The target is an AcrR family transcriptional regulator from Actinomycetes.

Target sequence: MRRRLLDATVAVLDEKGYSGTTTLEVQRRAGVSRGALLHHFASRTELMLAAVDHLAQLRLDEILRLVRTQAPATGRIEWAVRVLWAQHEGPLFGASVAMWLAARADKELLDALLPQERVIGHSIRGVAAELFGPEVSGAEGFADALDIVLDAMRGAAARGVLRTPGSDERLLGLWARLIADRVGQ

Starting minibinder sequence: SKEERLEKLDKEIKEAYKDLEEQEEVYKKLKKNGTPEEAKEARKLVNKKEFFYADLRLKRGEVIDE

Modelled complex:
Amino acid sequence: MRRRLLDATVAVLDEKGYSGTTTLEVQRRAGVSRGALLHHFASRTELMLAAVDHLAQLRLDEILRLVRTQAPATGRIEWAVRVLWAQHEGPLFGASVAMWLAARADKELLDALLPQERVIGHSIRGVAAELFGPEVSGAEGFADALDIVLDAMRGAAARGVLRTPGSDERLLGLWARLIADRVGQ
Amino acid sequence: SKEERLEKLDKEIKEAYKDLEEQEEVYKKLKKNGTPEEAKEARKLVNKKEFFYADLRLKRGEVIDE
């Protein structure tokens, strides 16, 4: 039940933005009663924050699965960059953008999101260190290069509807080179 | 119970976060005043503690969704 509500919230956030994501719309999308929703979430803000945490968990779990099953012996940086880029597709990223934009105009939402962003940020860095491996992630320049590349990915993804499909290969190469240069590879 | 498992995980997460913050301060001092090798080793330990913290949070998410 809880997971169904959160998946529906992500979908509605991606499709209709923050202002369009009402508890009624989430109930309709999830196929659940008002009582079931209220049992899990006391407010719209609590539902939205739980949806953001849920989004982060899904992304990070998938990354770790790929690390355990597909991490290559060579070309690790290039592979890791592709894995990170893939996490910027679909409703998970769209919902995140909707929340970021809404926080600019909603002080209560911003105040609730800031502590959560710090927590999620640590989780992202910890999983990214595993994704790139200890040799790459232990290098002095890695953290700054990763921050730059992640923000570049977010910008490119937000422009996604304005980009030509298939143009990603050039960016992936540039991002991998930036990280490689900063870690002395 | 589920509640007991979540309470235990929340305690472990809080401890892991404090441990991470302490190691981040060690790293910052060594980056400024230490050798390159000292800073590198401290960075590796920050990375390990940050992953440990992240992994605990993922386990908590699995439990709460049970």

All structures and binding effects described here are computed, not measured.

## Trial 1: Y53->F

Y53, on the binder's second helix, rests against target V119 and H122. Y53->F yields a binder predicted to grip the target far more firmly than the starting design, and it becomes the incumbent.

Phenylalanine keeps the same partners, although binder K31 loses its salt bridge to target E140. The contacts do not explain so large a gain. Possibly the tyrosine hydroxyl is costly to bury beside valine without a hydrogen-bonding partner.

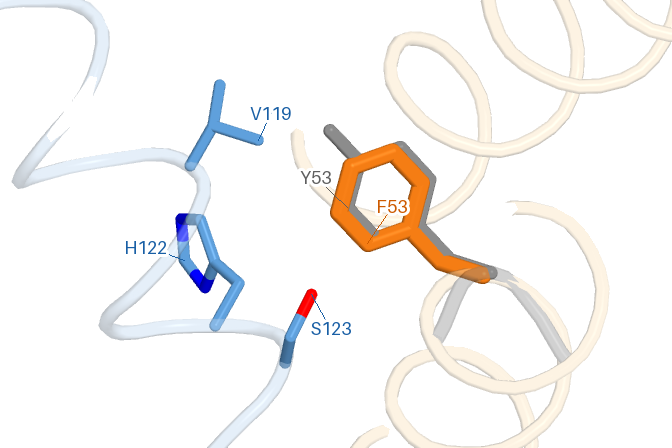
Y53->F beside target V119, H122 and S123, with the old side chain in gray, the new one in orange and target residues in blue. Each close-up shows one of several predicted models, with close polar atoms joined by dashes; some don't hold up in repeat predictions, and the text doesn't count them.

## Trial 2: N47->V/A54->S/L58->W

Binder N47 touches target A129 and hydrogen-bonds to the backbone of S137. Binder A54 meets target S123, while binder L58 lies against target Q57, L60, D61 and L64. In the N47->V/A54->S/L58->W variant, predicted recognition of the target is far poorer.

No reliable complex emerges. Tryptophan may be too bulky for the site, and valine cannot make asparagine's side-chain hydrogen bond, but neither can be singled out.

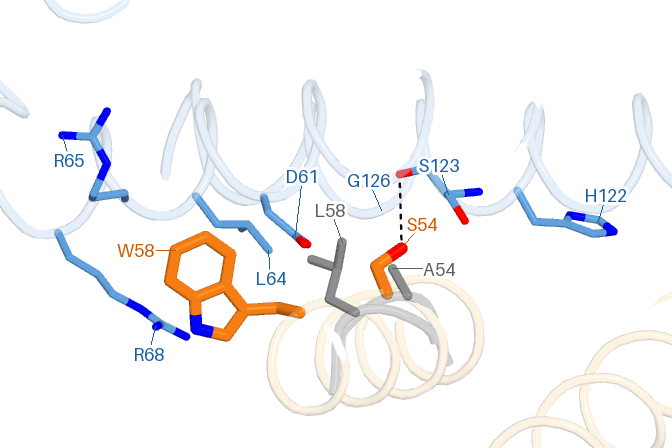
L58->W and A54->S, with target D61, L64, H122 and S123.

## Trial 3: R43->Q/N47->F

Binder R43 only skims target S137, G138, A139 and A143, and N47 still touches target A129 and the S137 backbone. As for R43->Q/N47->F, the binder ends up binding better in the prediction, and both substitutions are carried forward.

Q43 settles against target A143, while F47 spreads across target R125, A129, F142 and A143. Binder E24 gains a salt bridge to target R118, though binder Y27 loses its hydrogen bond to target E140. Covering a largely nonpolar patch with a ring plausibly outweighs the lost hydrogen bonds, but the credit belongs to the pair.

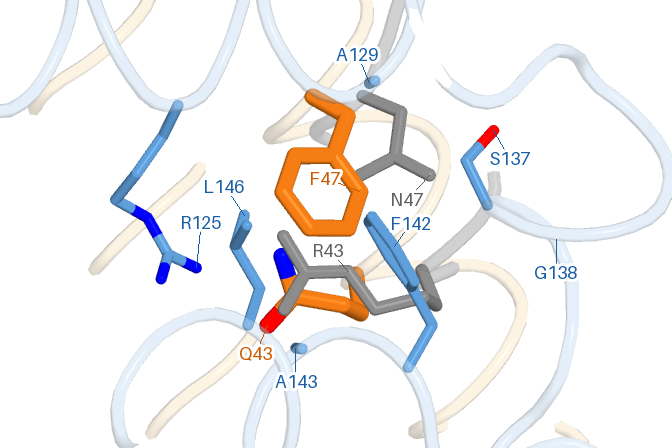
N47->F and R43->Q, with target R125, A129, S137, F142 and A143.

## Trial 4: F47->L/F53->Y/A54->D

Binder F47 covers the patch around target F142, F53 touches target V119, and A54 meets target S123. F47->L/F53->Y/A54->D yields a binder expected to grip the target far less firmly than the incumbent.

Its position on the target is uncertain. Restoring tyrosine reverses the favorable change of trial 1, leucine offers less surface than phenylalanine, and aspartate may bury a charge. All three could contribute.

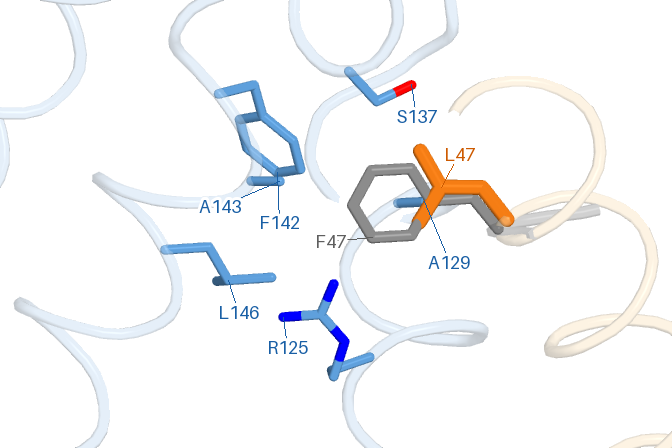
F47->L laid onto the earlier design's pose, with target R125, A129, F142 and A143.

## Trial 5: A39->V

A39, on the second helix, has no lasting contact with the target. In the A39->V variant, predicted recognition is intact but no better, so the incumbent stands.

Valine just grazes target E140. Binder Q43 gains hydrogen bonds to the target backbone at S137 and A139, while binder E24 loses its salt bridge to target R118. Position 39 seems too peripheral for a little extra bulk to matter.

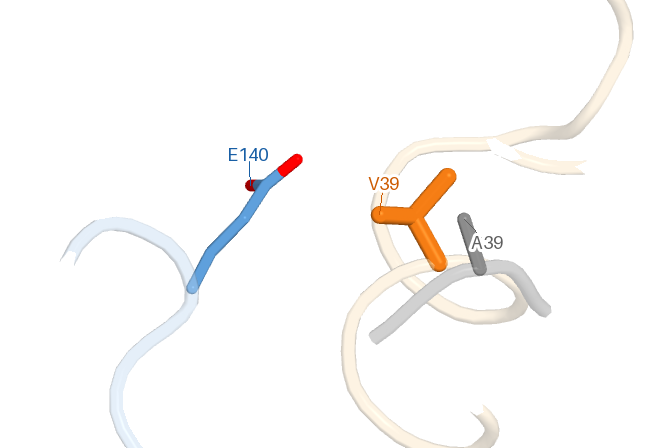
A39->V near target E140.

## Trial 6: E24->Y/E50->A/R57->Y

Binder E24, on the first helix, pairs with target R118. Binder E50 hydrogen-bonds to target H122 and forms a salt bridge with R125, and binder R57 pairs with target D53 while touching Q57 and V119. As for E24->Y/E50->A/R57->Y, the modelled binder ends up binding far worse.

No dependable pose is found. Each substitution removes a charge that complements the target, which probably explains the loss, though their shares are unknown.

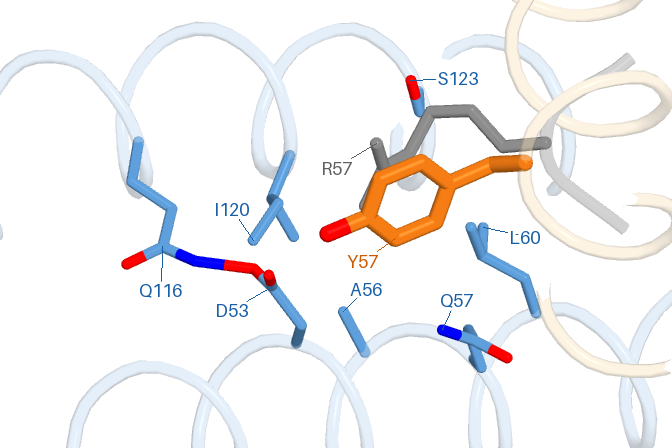
R57->Y, with target D53, Q57, L60 and S123.

## Trial 7: E50->N/G61->N

Binder E50 engages target H122 and R125, whereas G61, farther along the same helix, makes no steady contact. E50->N/G61->N yields a binder predicted to grip the target less firmly than the incumbent.

N50 still touches target R125 but loses the salt bridge and the hydrogen bond to H122. N61 hydrogen-bonds to target H54 and rests against Q57. This gain, along with new hydrogen bonds from binder E24 and Q43, apparently fails to compensate for a shorter, neutral side chain at position 50.

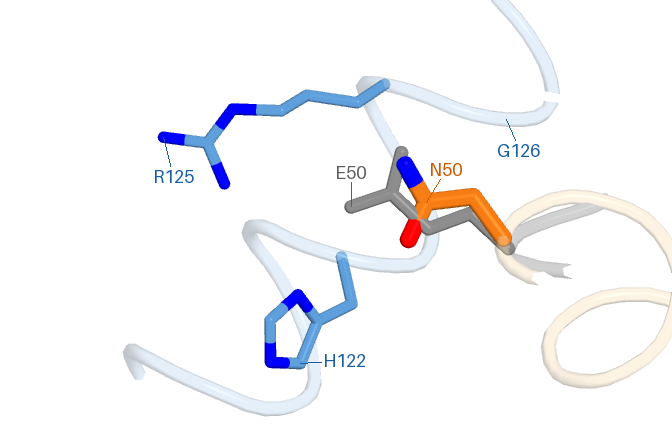
E50->N, with target H122, R125 and G126.

## Trial 8: E50->N/F51->L

Next to binder E50, with its links to target H122 and R125, F51 lies across target L64, G126 and E130. In the E50->N/F51->L variant, computed recognition is far poorer.

N50 touches target H122, R125 and G126 without glutamate's polar bonds. L51 retains target G126 and E130 but no longer reaches L64. The steeper fall than in trial 7 suggests that the ring at 51 matters, although this variant also lacks N61.

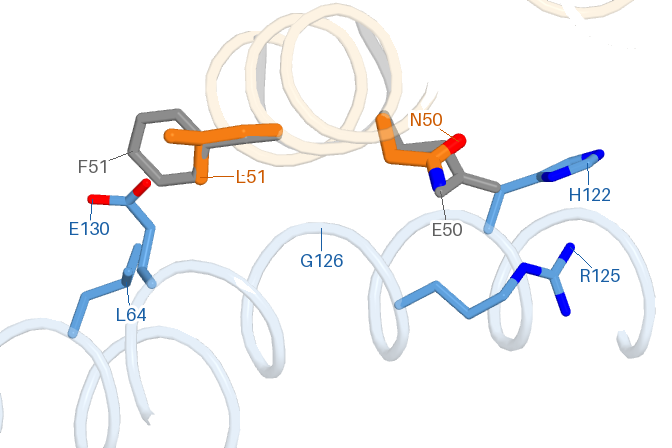
E50->N and F51->L, with target L64, H122, R125, G126 and E130.

## Trial 9: Y17->W/L58->M

Y17, on the binder's first helix, hydrogen-bonds to target R118 and touches V119 and H122. Binder L58 now sits against target Q57 and D61. As for Y17->W/L58->M, the binder is predicted to bind about as well as before, and neither substitution is kept.

W17 touches the same residues without the hydrogen bond, and M58 meets target L60, D61 and L64. Both sites seem to tolerate a side chain of similar character, unless opposing effects cancel.

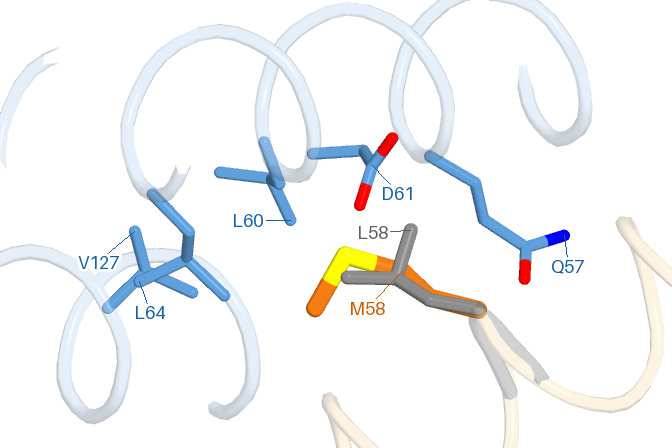
L58->M, with target Q57, L60, D61 and L64.

## Trial 10: F51->Y/R57->H

Binder F51 spans target L64, G126 and E130, and binder R57 reaches target D53, Q57 and V119. F51->Y/R57->H yields a binder expected to grip the target far less firmly than the incumbent.

Y51 lies against target A129 and E130, away from L64 and G126. H57 merely brushes target L64, and the salt bridge to D53 is gone. Histidine is shorter than arginine and mostly neutral, and the added hydroxyl may displace the ring at 51, so either could unsettle the interface.

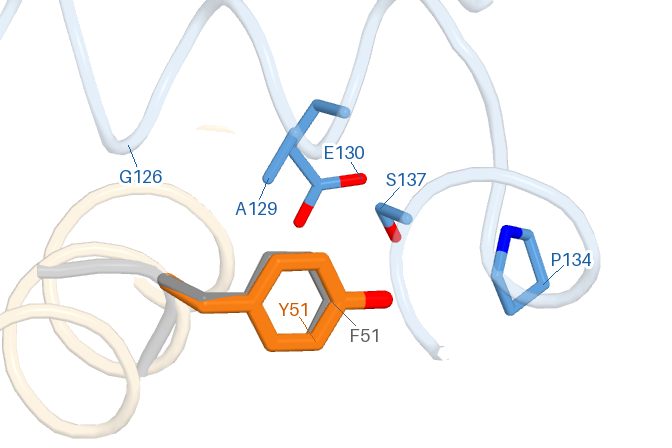
F51->Y, with the old binder laid onto the new pose, near target G126, A129 and E130.

## Trial 11: P36->K/L58->I/G61->N

Binder P36 grazes target E140, binder L58 touches target Q57 and D61, and G61 has no steady partner. In the P36->K/L58->I/G61->N variant, predicted recognition is better, and it becomes the incumbent.

K36 remains marginal. I58 touches target L60 and D61, with a backbone hydrogen bond to Q57. N61 hydrogen-bonds to both the side chain and backbone of target H54 and rests against Q57, while binder D65 also gains a hydrogen bond to H54. This polar network is a plausible source of the gain, though no substitution is tested alone.

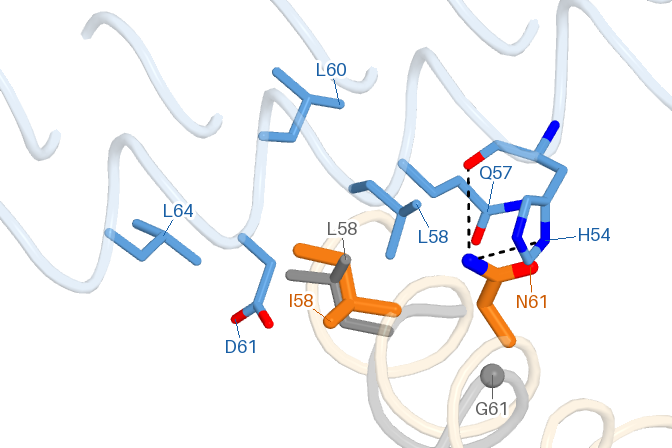
L58->I and G61->N, with target H54, Q57, L60 and D61.

## Trial 12: F47->Y/E50->D

Binder F47 covers target R125, A129, F142 and A143, and E50 bonds to target H122 and R125. As for F47->Y/E50->D, the binder ends up binding far worse in the model.

Both new residues keep those interactions, and binder K40 loses touch with target E140, so the contacts say little about why. The hydroxyl may suit the nonpolar patch poorly, or the shorter aspartate may reach its partners only with strain.

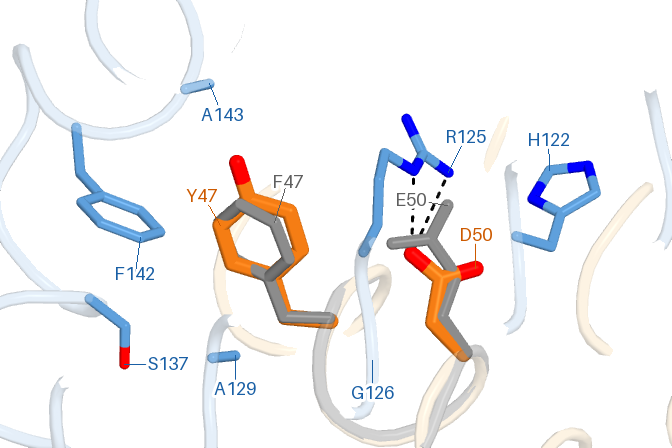
F47->Y and E50->D, with target H122, R125, A129, F142 and A143.

## Trial 13: D55->S

Binder D55 only brushes target L64. D55->S yields a binder predicted to grip the target about as firmly as the incumbent, which stays.

Serine makes no lasting contact, suggesting that the charge at this position contributes little.

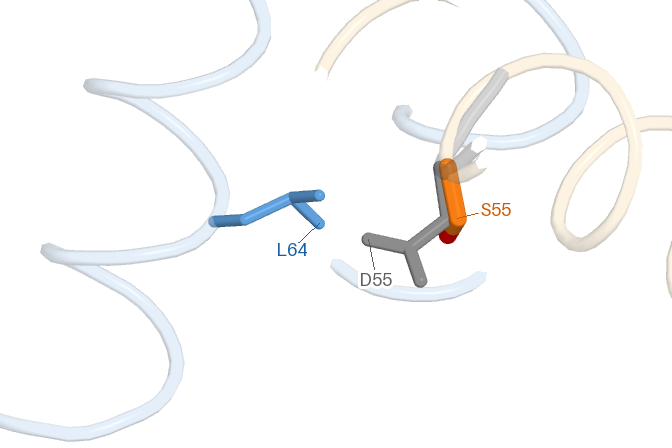
D55->S near target L64.

## Trial 14: E24->Q/I64->L

Binder E24 now only grazes target H122, while binder I64, near the chain's end, rests against target R2. In the E24->Q/I64->L variant, computed recognition is essentially unchanged, and the pair is not adopted.

Q24 skims target R118 and H122, and the new leucine makes only slight contact with R2. Binder F53 regains target H122, while binder D65 loses its hydrogen bond to target H54. These edge positions appear tolerant of conservative changes.

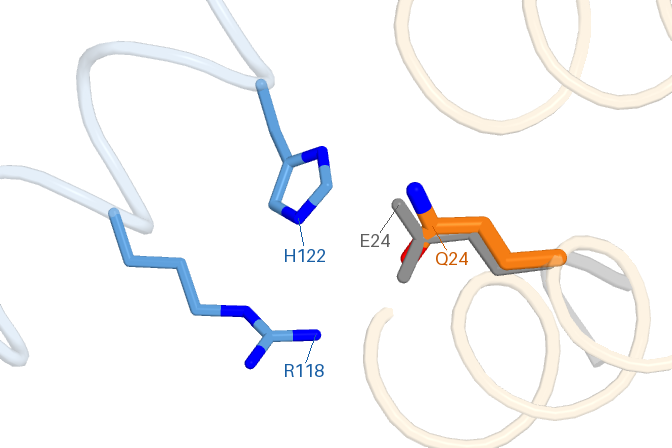
E24->Q, with target R118 and H122.

## Trial 15: K40->E/E50->G/I58->G

Binder K40 touches target E140, E50 bonds to target H122 and R125, and I58 contacts target Q57, L60 and D61. As for K40->E/E50->G/I58->G, the binder is predicted to bind far worse.

E40 hydrogen-bonds to the backbone of target E140 but brings like charges together. The glycines scarcely contact the target and may also loosen the helix. New salt bridges, from binder E21 to target R118 and binder K31 to target D144, apparently cannot offset these losses.

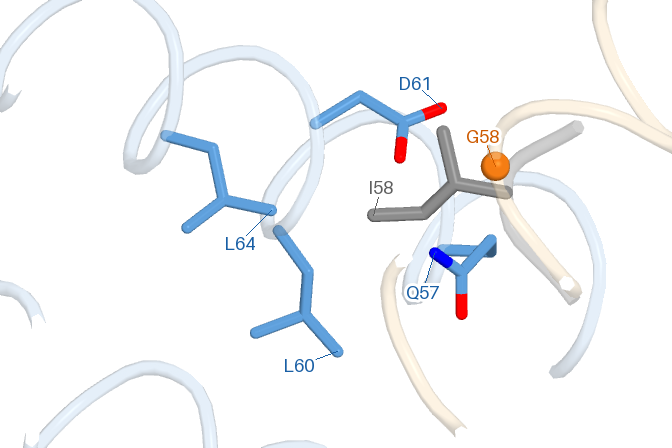
I58->G, with target Q57, L60, D61 and L64.

## What the target wants

The best design is that of trial 11, carrying P36->K/R43->Q/N47->F/Y53->F/L58->I/G61->N. It is predicted to bind far better than the starting design, with a confidently modelled interface.

Final sequence: SKEERLEKLDKEIKEAYKDLEEQEEVYKKLKKNGTKEEAKEAQKLVFKKEFFFADLRIKRNEVIDE

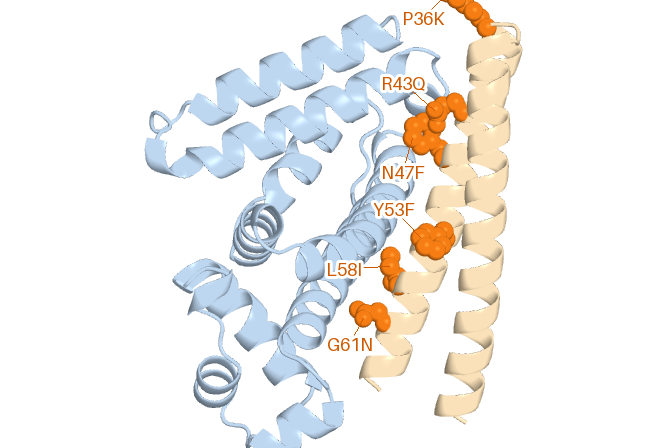
The final complex, with the target in pale blue, the binder in pale orange and side chains that differ from the start as orange spheres.

The predictions favor an interface carried by the binder's second helix, supported by first-helix Y17 and L20 against target H122. They favor phenylalanine at binder position 47 over target A129, F142 and A143, at 51 across target L64 and G126, and at 53 beside target V119. Only the preference at 53 rests on a single substitution.

Around these rings, the favored binder has glutamate at 50 for target H122 and R125, a small alanine at 54 against target S123, and arginine at 57 for target D53. A medium-sized hydrophobic residue suits 58, and asparagine at 61 supplies hydrogen bonds to target H54. Binder positions 24, 39, 55 and 64 appear more forgiving.

The changes to avoid, judged mostly from combined substitutions, are tyrosine at 47, 51 or 53, leucine at 47 or 51, and tryptophan or glycine at 58. Every variant that replaces binder E50, A54 or R57 is also predicted to bind worse, even when aspartate preserves the charge at 50.